Designing a nanobody against Planktomarina carboxymethylenebutenolidase

How does a binder cover a surface where oily side chains lie among charged and polar ones? Burying nonpolar groups is generally favorable, but each polar group stripped of water needs a new partner. A site built from helices and loops on carboxymethylenebutenolidase from Planktomarina poses this problem to a nanobody. All structures and effects on binding here are computed estimates, plausible but unmeasured.

Target sequence: MNITKLTASDGFEFESYLVKPASKPRGAIVVLQEIFGVNSHIRSICKRLVENGYVVIAPAIFDRIQPGFESGYTSEEVARAKSLMQSFKIDTALLDLDAAREHVASSGNVGLVGFCLGGSLSWLAATRLNGFSCASSFYGGMVQQFAAEVARCPVQFHYGVDDASIPAENYEEVQKQNPEAEFYLYENAGHGFNCDQRESYAAKPASIAWTRTLAFLQTNLSKP

Starting nanobody: QVQLVESGGGLVQAGGSLRLSCAASGSIDGIATMGWYRQAPGKERELVAAIDLIFGPTYYADSVKGRFTISRDNAKNTVYLQMNSLKPEDTAVYYCAAKDLDKRLDYWGQGTQVTVSS

Predicted complex (target, then binder):
């Protein structure tokens, strides 16, 4: 099984999905979930990154709310995930993802890739924690609220033009306050455009964003 | 299948306040955001304020920052726009909008007139 138990710095125990490449790793990546848990989509992202030679770990940051939660994308499942967000705390999620970073740090430089909620947490990890070499943030709706914080590592942003939860006023402010960050805006892409298991999937934007993410990771994780 | 009903518009003197309400009903589980747009005669419809129903962030047009506040009551599936320090430039029809994430559908209310006299 690819499940490991970790302990956050406050003593909380949680599970993580951990996969390793067959060869010597090129570094490590912490993958940050959406509001649906470490589900089949997040696990598929981890497997794609392992195929690129990284050790990959996805902390189950909802274990603090409901251990073992994962879901699909029916209206009922979305409503359930939305209700769990009422108990979500950024500060404890940062403790969990930092424990995940520490767990894989022996494999080289550690990067972040996060989607939706995880996109926002990728930014906050980059501004508030040490030990990350880069962060790739996909459609993070909360980034604008914290856009004035100063990143401690290179950051890359991916947004869809048609994202119903992230209006232009949101991502334009992110770009304005962070002009040195890589910033990508995709036509014909909405929220969750990288998830090939949802109606929101946009194959062309997703392919382009993935290529840019891999290049960004290679550049920033390969330094001595 | 989402119905939005606005209320609270009217006539007010400059410097005054109004509170708009938008009650949502129907198939609202997939709605990611709700907000307010306005359209003055001869102008394009513009975003005034929005709230993310999943994560809670709020967004405001620069022209209303510090004067308008969007809020929600989850139990009533209602969003509010508190409009303070009103100016004649705020005169417009105000529309409530809701946006579905996955289907990329926008739902609109009928609009409520706000008129700010000098």
């Amino acid at each position: 099984m690819n499940i490991t138990k970790l302990t956050a710095s406050d003593g909380f125990e949680f599970e993580s999905y951990l996969v390793k490449p067959a060869s010597k790793p090129r570094g490590a990546i912490v993958v940050l979930q959406e509001i649906f848990g470490v589900n089949s989509h997040i696990r598929s992202i981890c497997k794609r990154l392992v195929e690129n030679g990284y050790v990959v770990i996805a902390p189950a940051i909802f274990d603090r709310i409901q251990p073992g939660f994962e879901s699909g994308y029916t209206s009922e499942e979305v409503a359930r995930a939305k209700s769990l967000m009422q108990s979500f705390k950024i500060d404890t999620a940062l403790l969990d993802l930092d424990a995940a970073r520490e767990h894989v740090a022996s494999s080289g430089n550690v990067g972040l890739v996060g989607f939706c909620l995880g996109g926002s947490l990728s930014w906050l990890a980059a501004t508030r924690l040490n030990g990350f070499s880069c962060a790739s943030s996909f459609y993070g709706g909360m980034v604008q609220q914290f856009a004035a914080e100063v990143a401690r590592c290179p950051v890359q942003f991916h947004y869809g033009v048609d994202d119903a939860s992230i209006p232009a006023e949101n991502y334009e402010e992110v770009q304005k306050q962070n002009p040195e960050a890589e910033f990508y805006l995709y036509e014909n892409a909405g929220h969750g455009f990288n998830c090939d298991q949802r109606e929101s999937y946009a194959a062309k934007p997703a392919s382009i964003a993935w290529t840019r993410t891999l290049a960004f990771l290679q550049t920033n994780l390969s330094k001595p | 299948q989402v119905q939005l009903v606005e209320s609270g518009g009217g006539l007010v003197q400059a410097g005054g306040s109004l509170r708009l309400s938008c009650a949502a009903s129907g198939s609202i589980d997939g709605i990611a955001t709700m907000g307010w747009y306005r359209q003055a005669p001869g102008k394009e419809r513009e975003l005034v304020a929005a709230i993310d129903l999943i994560f809670g962030p709020t967004y405001y047009a620069d022209s209303v920052k510090g004067r308008f506040t969007i809020s929600r009551d989850n139990a009533k599936n209602t969003v509010y726009l508190q409009m303070n320090s009103l100016k004649p430039e705020d005169t417009a029809v105000y529309y409530c909008a809701a946006k579905d994430l996955d289907k990329r559908l926008d739902y609109w209310g009928q609009g409520t007139q706000v008129t700010v006299s000098s």

Numbering runs sequentially along each chain and follows no antibody scheme. Mutations are always in the binder. Each trial is compared with the reference, the best design so far, which is initially the starting nanobody.

Trial 1. The CDR2 mutations p.Leu53Arg and p.Tyr59Gln give a far poorer predicted binder. In the reference, Leu53 grazes target Lys82, while Tyr59 lies against target Pro167 and Asn170 and hydrogen-bonds to Asn170 and the Ser165 backbone. The variant has no reliable pose. A positive charge near the lysine, or loss of the tyrosine ring, could be responsible.

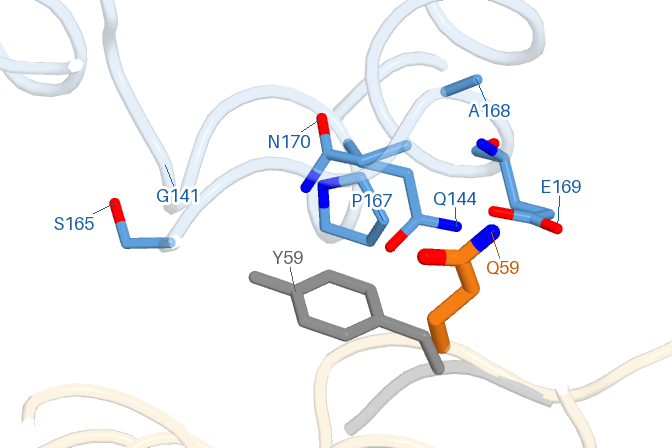
The p.Tyr59Gln variant laid onto the reference pose, with the old side chain gray, the new one orange and target residues, including Ser165, Pro167 and Asn170, blue. In every panel, a dashed line is a polar contact in that particular model; the discussion ignores those that don't recur across predictions.

Trial 2. In CDR3, p.Asp100Ile with p.Asp102Ala ranks far worse. Binder Asp100 has no steady partner, but Asp102 forms a salt bridge with target Arg198. Alanine cannot keep that bridge and offers little packing in return. This is a possible cause, although the variant cannot be placed with confidence.

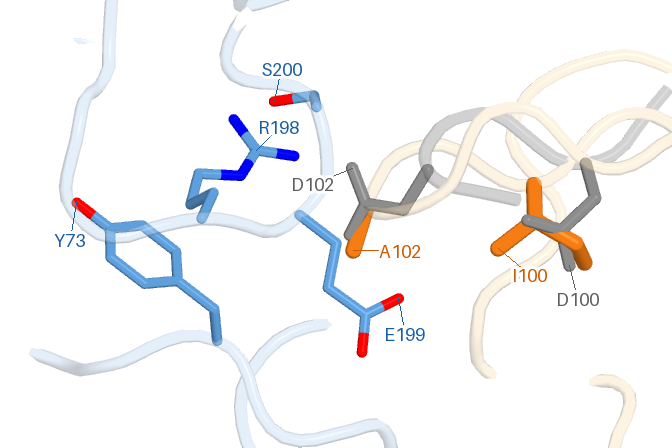
The p.Asp100Ile and p.Asp102Ala mutations, with target Tyr73, Arg198, Glu199 and Ser200.

Trial 3. Combining p.Asp29Glu in CDR1 with p.Leu101Tyr in CDR3 is predicted to be neutral, so neither is kept. Binder Glu29 retains the contact with target Ala79 and the backbone hydrogen bond to Lys82, and also reaches Ser75. Tyr101 rests on target His191 as leucine does. The larger side chains seem to do much the same job.

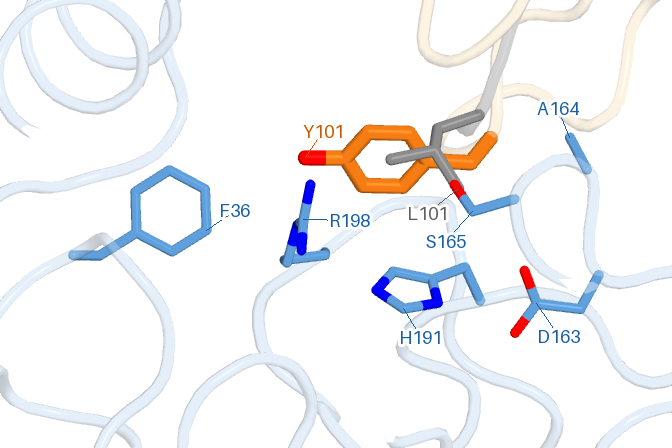
The p.Leu101Tyr mutation, with target Phe36, Ser165, His191 and Arg198.

Trial 4. The predicted effect of p.Asp29Trp with p.Arg104Leu is strongly negative. A bulky ring replaces the CDR1 aspartate beside target Ala79, and CDR3 gives up the arginine that pairs with target Asp162. No dependable pose emerges, so crowding and the lost salt bridge both remain candidate explanations.

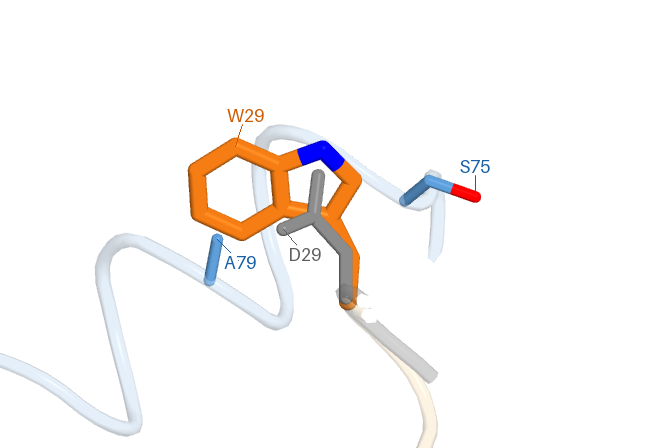
The p.Asp29Trp mutation, with target Ser75 and Ala79.

Trial 5. The CDR3 pair p.Asp102Arg and p.Lys103Tyr underperforms badly in silico. Binder Lys103 only brushes target Glu199, whereas the mutation at 102 turns the acidic partner of target Arg198 into another cation. Repulsion is a reasonable inference, but the new contacts are too uncertain to describe.

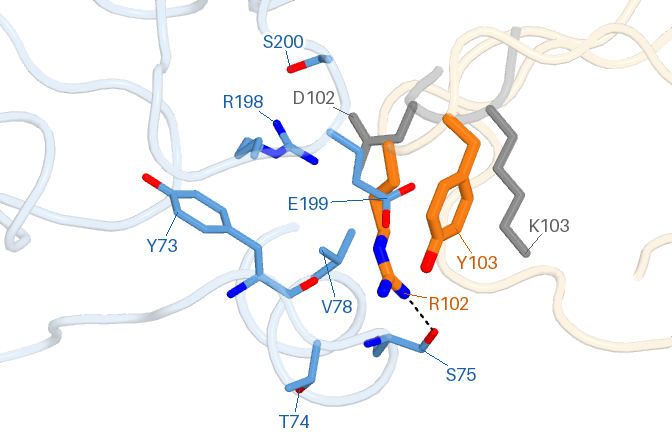
The p.Asp102Arg and p.Lys103Tyr mutations, with target Tyr73, Ser75, Arg198 and Glu199.

Trial 6. Alone, p.Pro57Thr in CDR2 ranks about the same, and the starting design remains the reference. Threonine keeps proline's contact with target Gln145 and adds Met142. Meanwhile, binder Tyr59 loses its hydrogen bonds and binder Thr33 loses contact with target Ser165, so gains and losses may cancel.

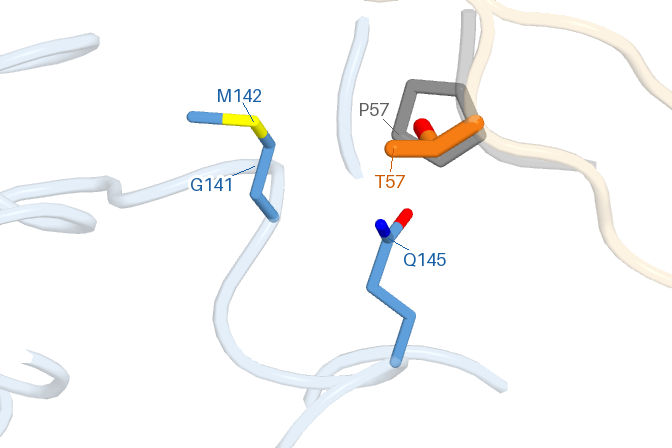
The p.Pro57Thr mutation, with target Gly141, Met142 and Gln145.

Trial 7. Together, p.Pro57Thr and p.Tyr59Val are predicted to be beneficial, and both enter the reference. Thr57 meets target Met142 in place of Gln145. Val59 cannot make tyrosine's hydrogen bonds, but it sits against target Pro167 and Asn170 and adds Glu169. Comparison with trial 6 credits valine, at least alongside Thr57. A compact, branched side chain may fit this patch more easily.

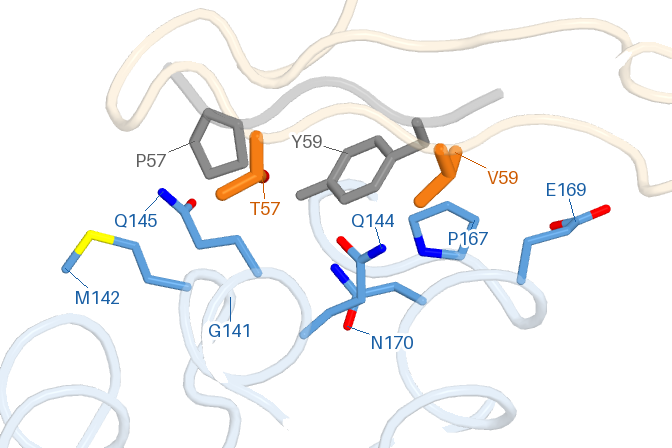
The p.Pro57Thr and p.Tyr59Val mutations, with target Met142, Gln145, Pro167, Glu169 and Asn170.

Trial 8. The reversion p.Val59Tyr, combined with p.Asp102Leu, ranks far worse and is discarded. It replaces the valine lying against target Pro167, Glu169 and Asn170 and removes the salt bridge to target Arg198. The variant's placement is uncertain, and neither mutation can be blamed alone.

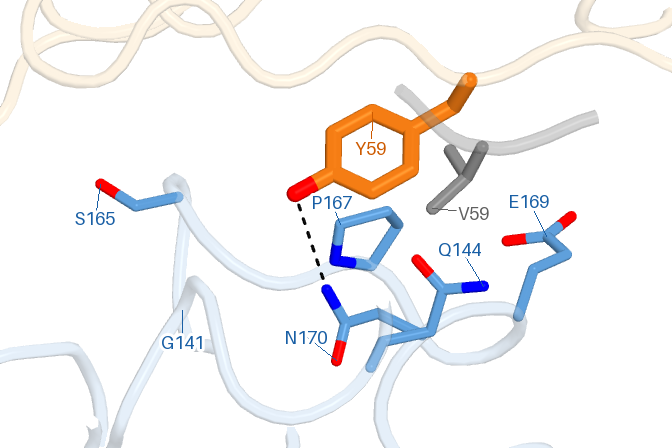
The p.Val59Tyr mutation, with target Ser165, Pro167, Glu169 and Asn170.

Trial 9. With p.Asp52Ser in CDR2, p.Asp102Leu gives a better predicted binder, which becomes the reference. Binder Asp52 skims target Ser165, while Ser52 has no persistent contact. Leu102 trades the salt bridge for packing against target Tyr73, Val78 and Arg198. Their ring and aliphatic surfaces plausibly suit leucine, though removing the charge at 52 may also help. The same leucine appears in trial 8, so its company evidently matters.

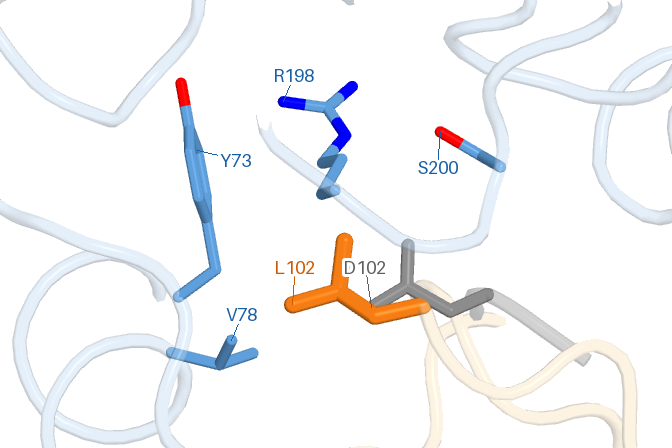
The p.Asp102Leu mutation, with target Tyr73, Val78, Arg198 and Ser200.

Trial 10. The pair p.Phe55Tyr and p.Lys103Leu is predicted to be highly deleterious. In the reference, Phe55 of CDR2 occupies a nonpolar pocket of target Ile35, Met85, Cys116, Leu117 and Met142, while Lys103 scarcely reaches target Glu199. Burying a hydroxyl in that pocket could be costly, but there is no trustworthy pose to check, and losing the lysine may contribute.

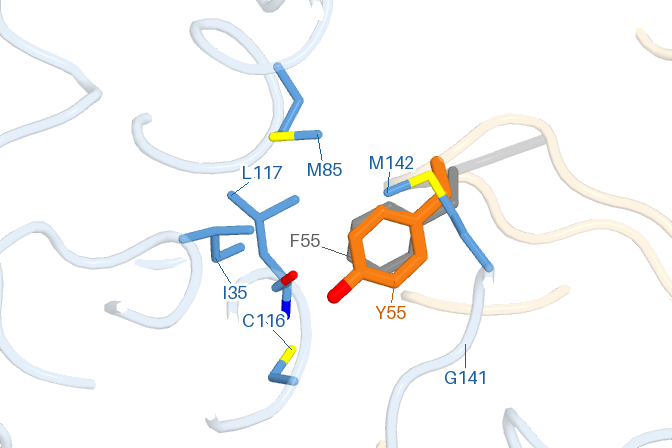
The p.Phe55Tyr mutation, with target Ile35, Met85, Cys116, Leu117 and Met142.

Trial 11. A variant with p.Gly30Ser and p.Val59Thr outperforms the reference in silico and replaces it. In CDR1, residue 30 shifts its glancing contacts from target Val78 and Lys82 to Ser75 and Val78. Thr59 preserves valine's packing with target Pro167 and Glu169, and also touches and hydrogen-bonds to Asn170. A hydroxyl on a valine-like shape seems suited to this partly polar patch, although the two mutations are not separated here.

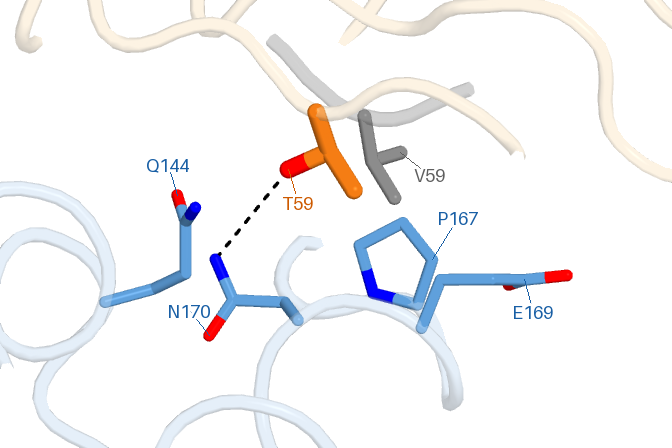
The p.Val59Thr mutation, with target Gln144, Pro167, Glu169 and Asn170.

Trial 12. The predicted effect of p.Asp100Tyr in CDR3 is positive, and it is carried forward. Aspartate has no steady contact here and tyrosine only grazes target Ala164, so direct contact hardly explains the gain. Elsewhere, binder Lys65 gains a salt bridge with target Glu173, and binder Leu102 picks up target Phe36 and renews its contact with Arg198. Binder Asp29 loses its packing against target Ser75 and Ala79, as does binder Leu101 against target Val78. The mutation may act by reseating the nanobody.

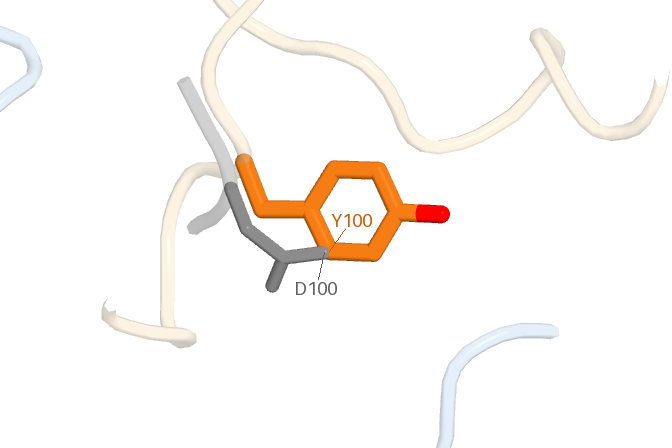
The p.Asp100Tyr mutation, with no target residue close enough to be drawn.

Trial 13. In CDR2, p.Ile54Leu ranks worse. Isoleucine contacts target Lys82 and Met85, while leucine keeps Lys82 and exchanges Met85 for Ile35. Neighboring binder Phe55 loses target Ile35 and Cys116, and binder Lys103 loses the hydrogen bond it now makes to target Ser75 in the reference. Moving a methyl branch appears enough to disturb the adjacent ring in its pocket.

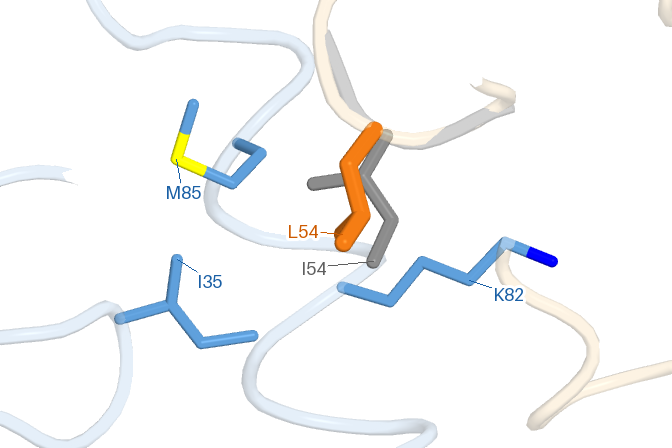
The p.Ile54Leu mutation, with target Ile35, Lys82 and Met85.

Trial 14. Introducing p.Phe55Tyr with p.Leu102Phe yields a poorer predicted binder. Tyr55 holds target Met85 and Met142 but loses Ile35, Cys116 and Leu117. Phe102 keeps target Phe36, Val78 and Arg198 and exchanges Tyr73 for His191 and Ser200. The bond from binder Lys103 to target Ser75 also disappears. As in trial 10, the pocket may disfavor a hydroxyl, but Tyr55 is never tested alone.

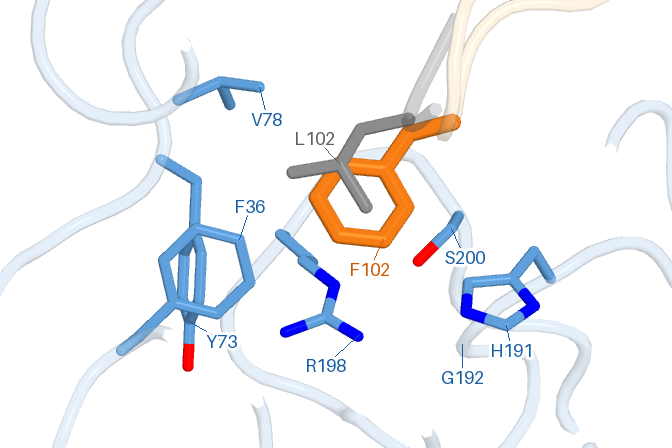
The p.Leu102Phe mutation, with target Phe36, Tyr73, Val78, His191, Arg198 and Ser200.

Trial 15. The combination of p.Ser30Gly and p.Lys103Arg underperforms in silico. Binder Ser30 now rests against target Val78, which glycine hardly reaches. Arg103 gives up lysine's hydrogen bond to target Ser75 for a faint contact with Glu199. Binder Asp29 regains target Ala79, apparently too little to offset the looser hold on this helix.

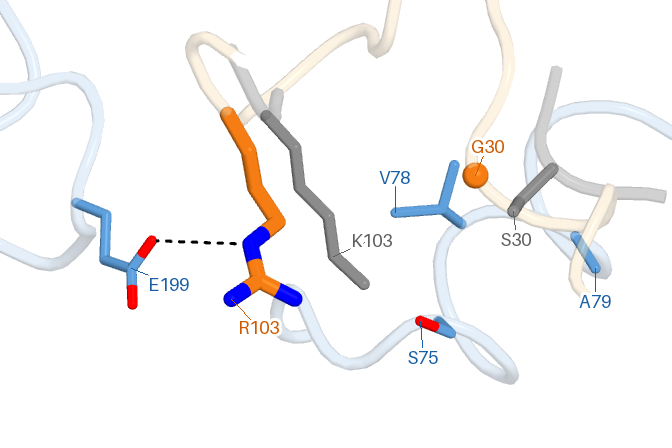
The p.Ser30Gly and p.Lys103Arg mutations, with target Ser75, Val78, Ala79 and Glu199.

Trial 16. Pairing p.Thr58Leu in CDR2 with p.Leu101Asn in CDR3 is predicted to be strongly deleterious. Either residue at 58 only skims target Gln144. Asn101 keeps the contact with target His191 and adds a hydrogen bond to Ser165, but binder Leu102 loses target Phe36 and binder Lys103 loses its bond to target Ser75. The new bond may not repay the cost of dehydrating an amide, though an effect of Leu58 cannot be excluded.

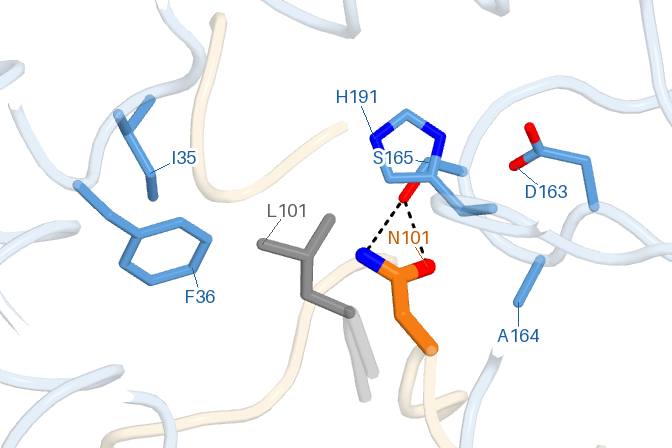
The p.Leu101Asn mutation, with target Phe36, Ala164, Ser165 and His191.

The best design overall comes from trial 12. It carries p.Gly30Ser, p.Asp52Ser, p.Pro57Thr, p.Tyr59Thr, p.Asp100Tyr and p.Asp102Leu, ranks far better than the start, and has a confidently predicted interface.

Final nanobody: QVQLVESGGGLVQAGGSLRLSCAASGSIDSIATMGWYRQAPGKERELVAAISLIFGTTTYADSVKGRFTISRDNAKNTVYLQMNSLKPEDTAVYYCAAKYLLKRLDYWGQGTQVTVSS

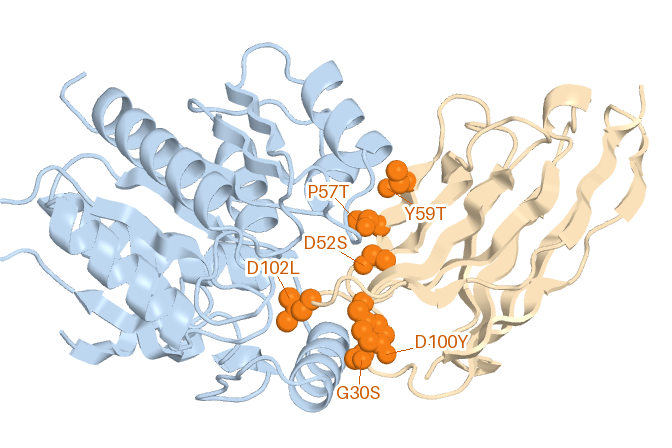
The whole final complex, with the target pale blue, the binder pale orange and side chains that differ from the start as orange spheres.

The predictions favor a nonpolar core in CDR2, with Phe55 in the pocket of target Ile35, Met85, Cys116, Leu117 and Met142, and Ile54 beside it. With binder Thr57 against target Met142 and Gln145, they prefer a small branched residue at 59, facing target Glu169 and Asn170. In CDR3, the favored combination puts Leu101 on target His191 and Leu102 among target Phe36, Tyr73, Val78 and Arg198, while binder Tyr100 seems to help indirectly.

Around these patches, the backbone of binder residues 29 and 31 hydrogen-bonds to target Lys82, Ser30 meets target Val78, Lys103 bonds to target Ser75, and framework Lys65 pairs with target Glu173. The predictions argue against leucine at binder position 54. More tentatively, since these mutations come in pairs, they also discourage tyrosine at 55, asparagine at 101, arginine at 53 or 102, and replacing Lys103.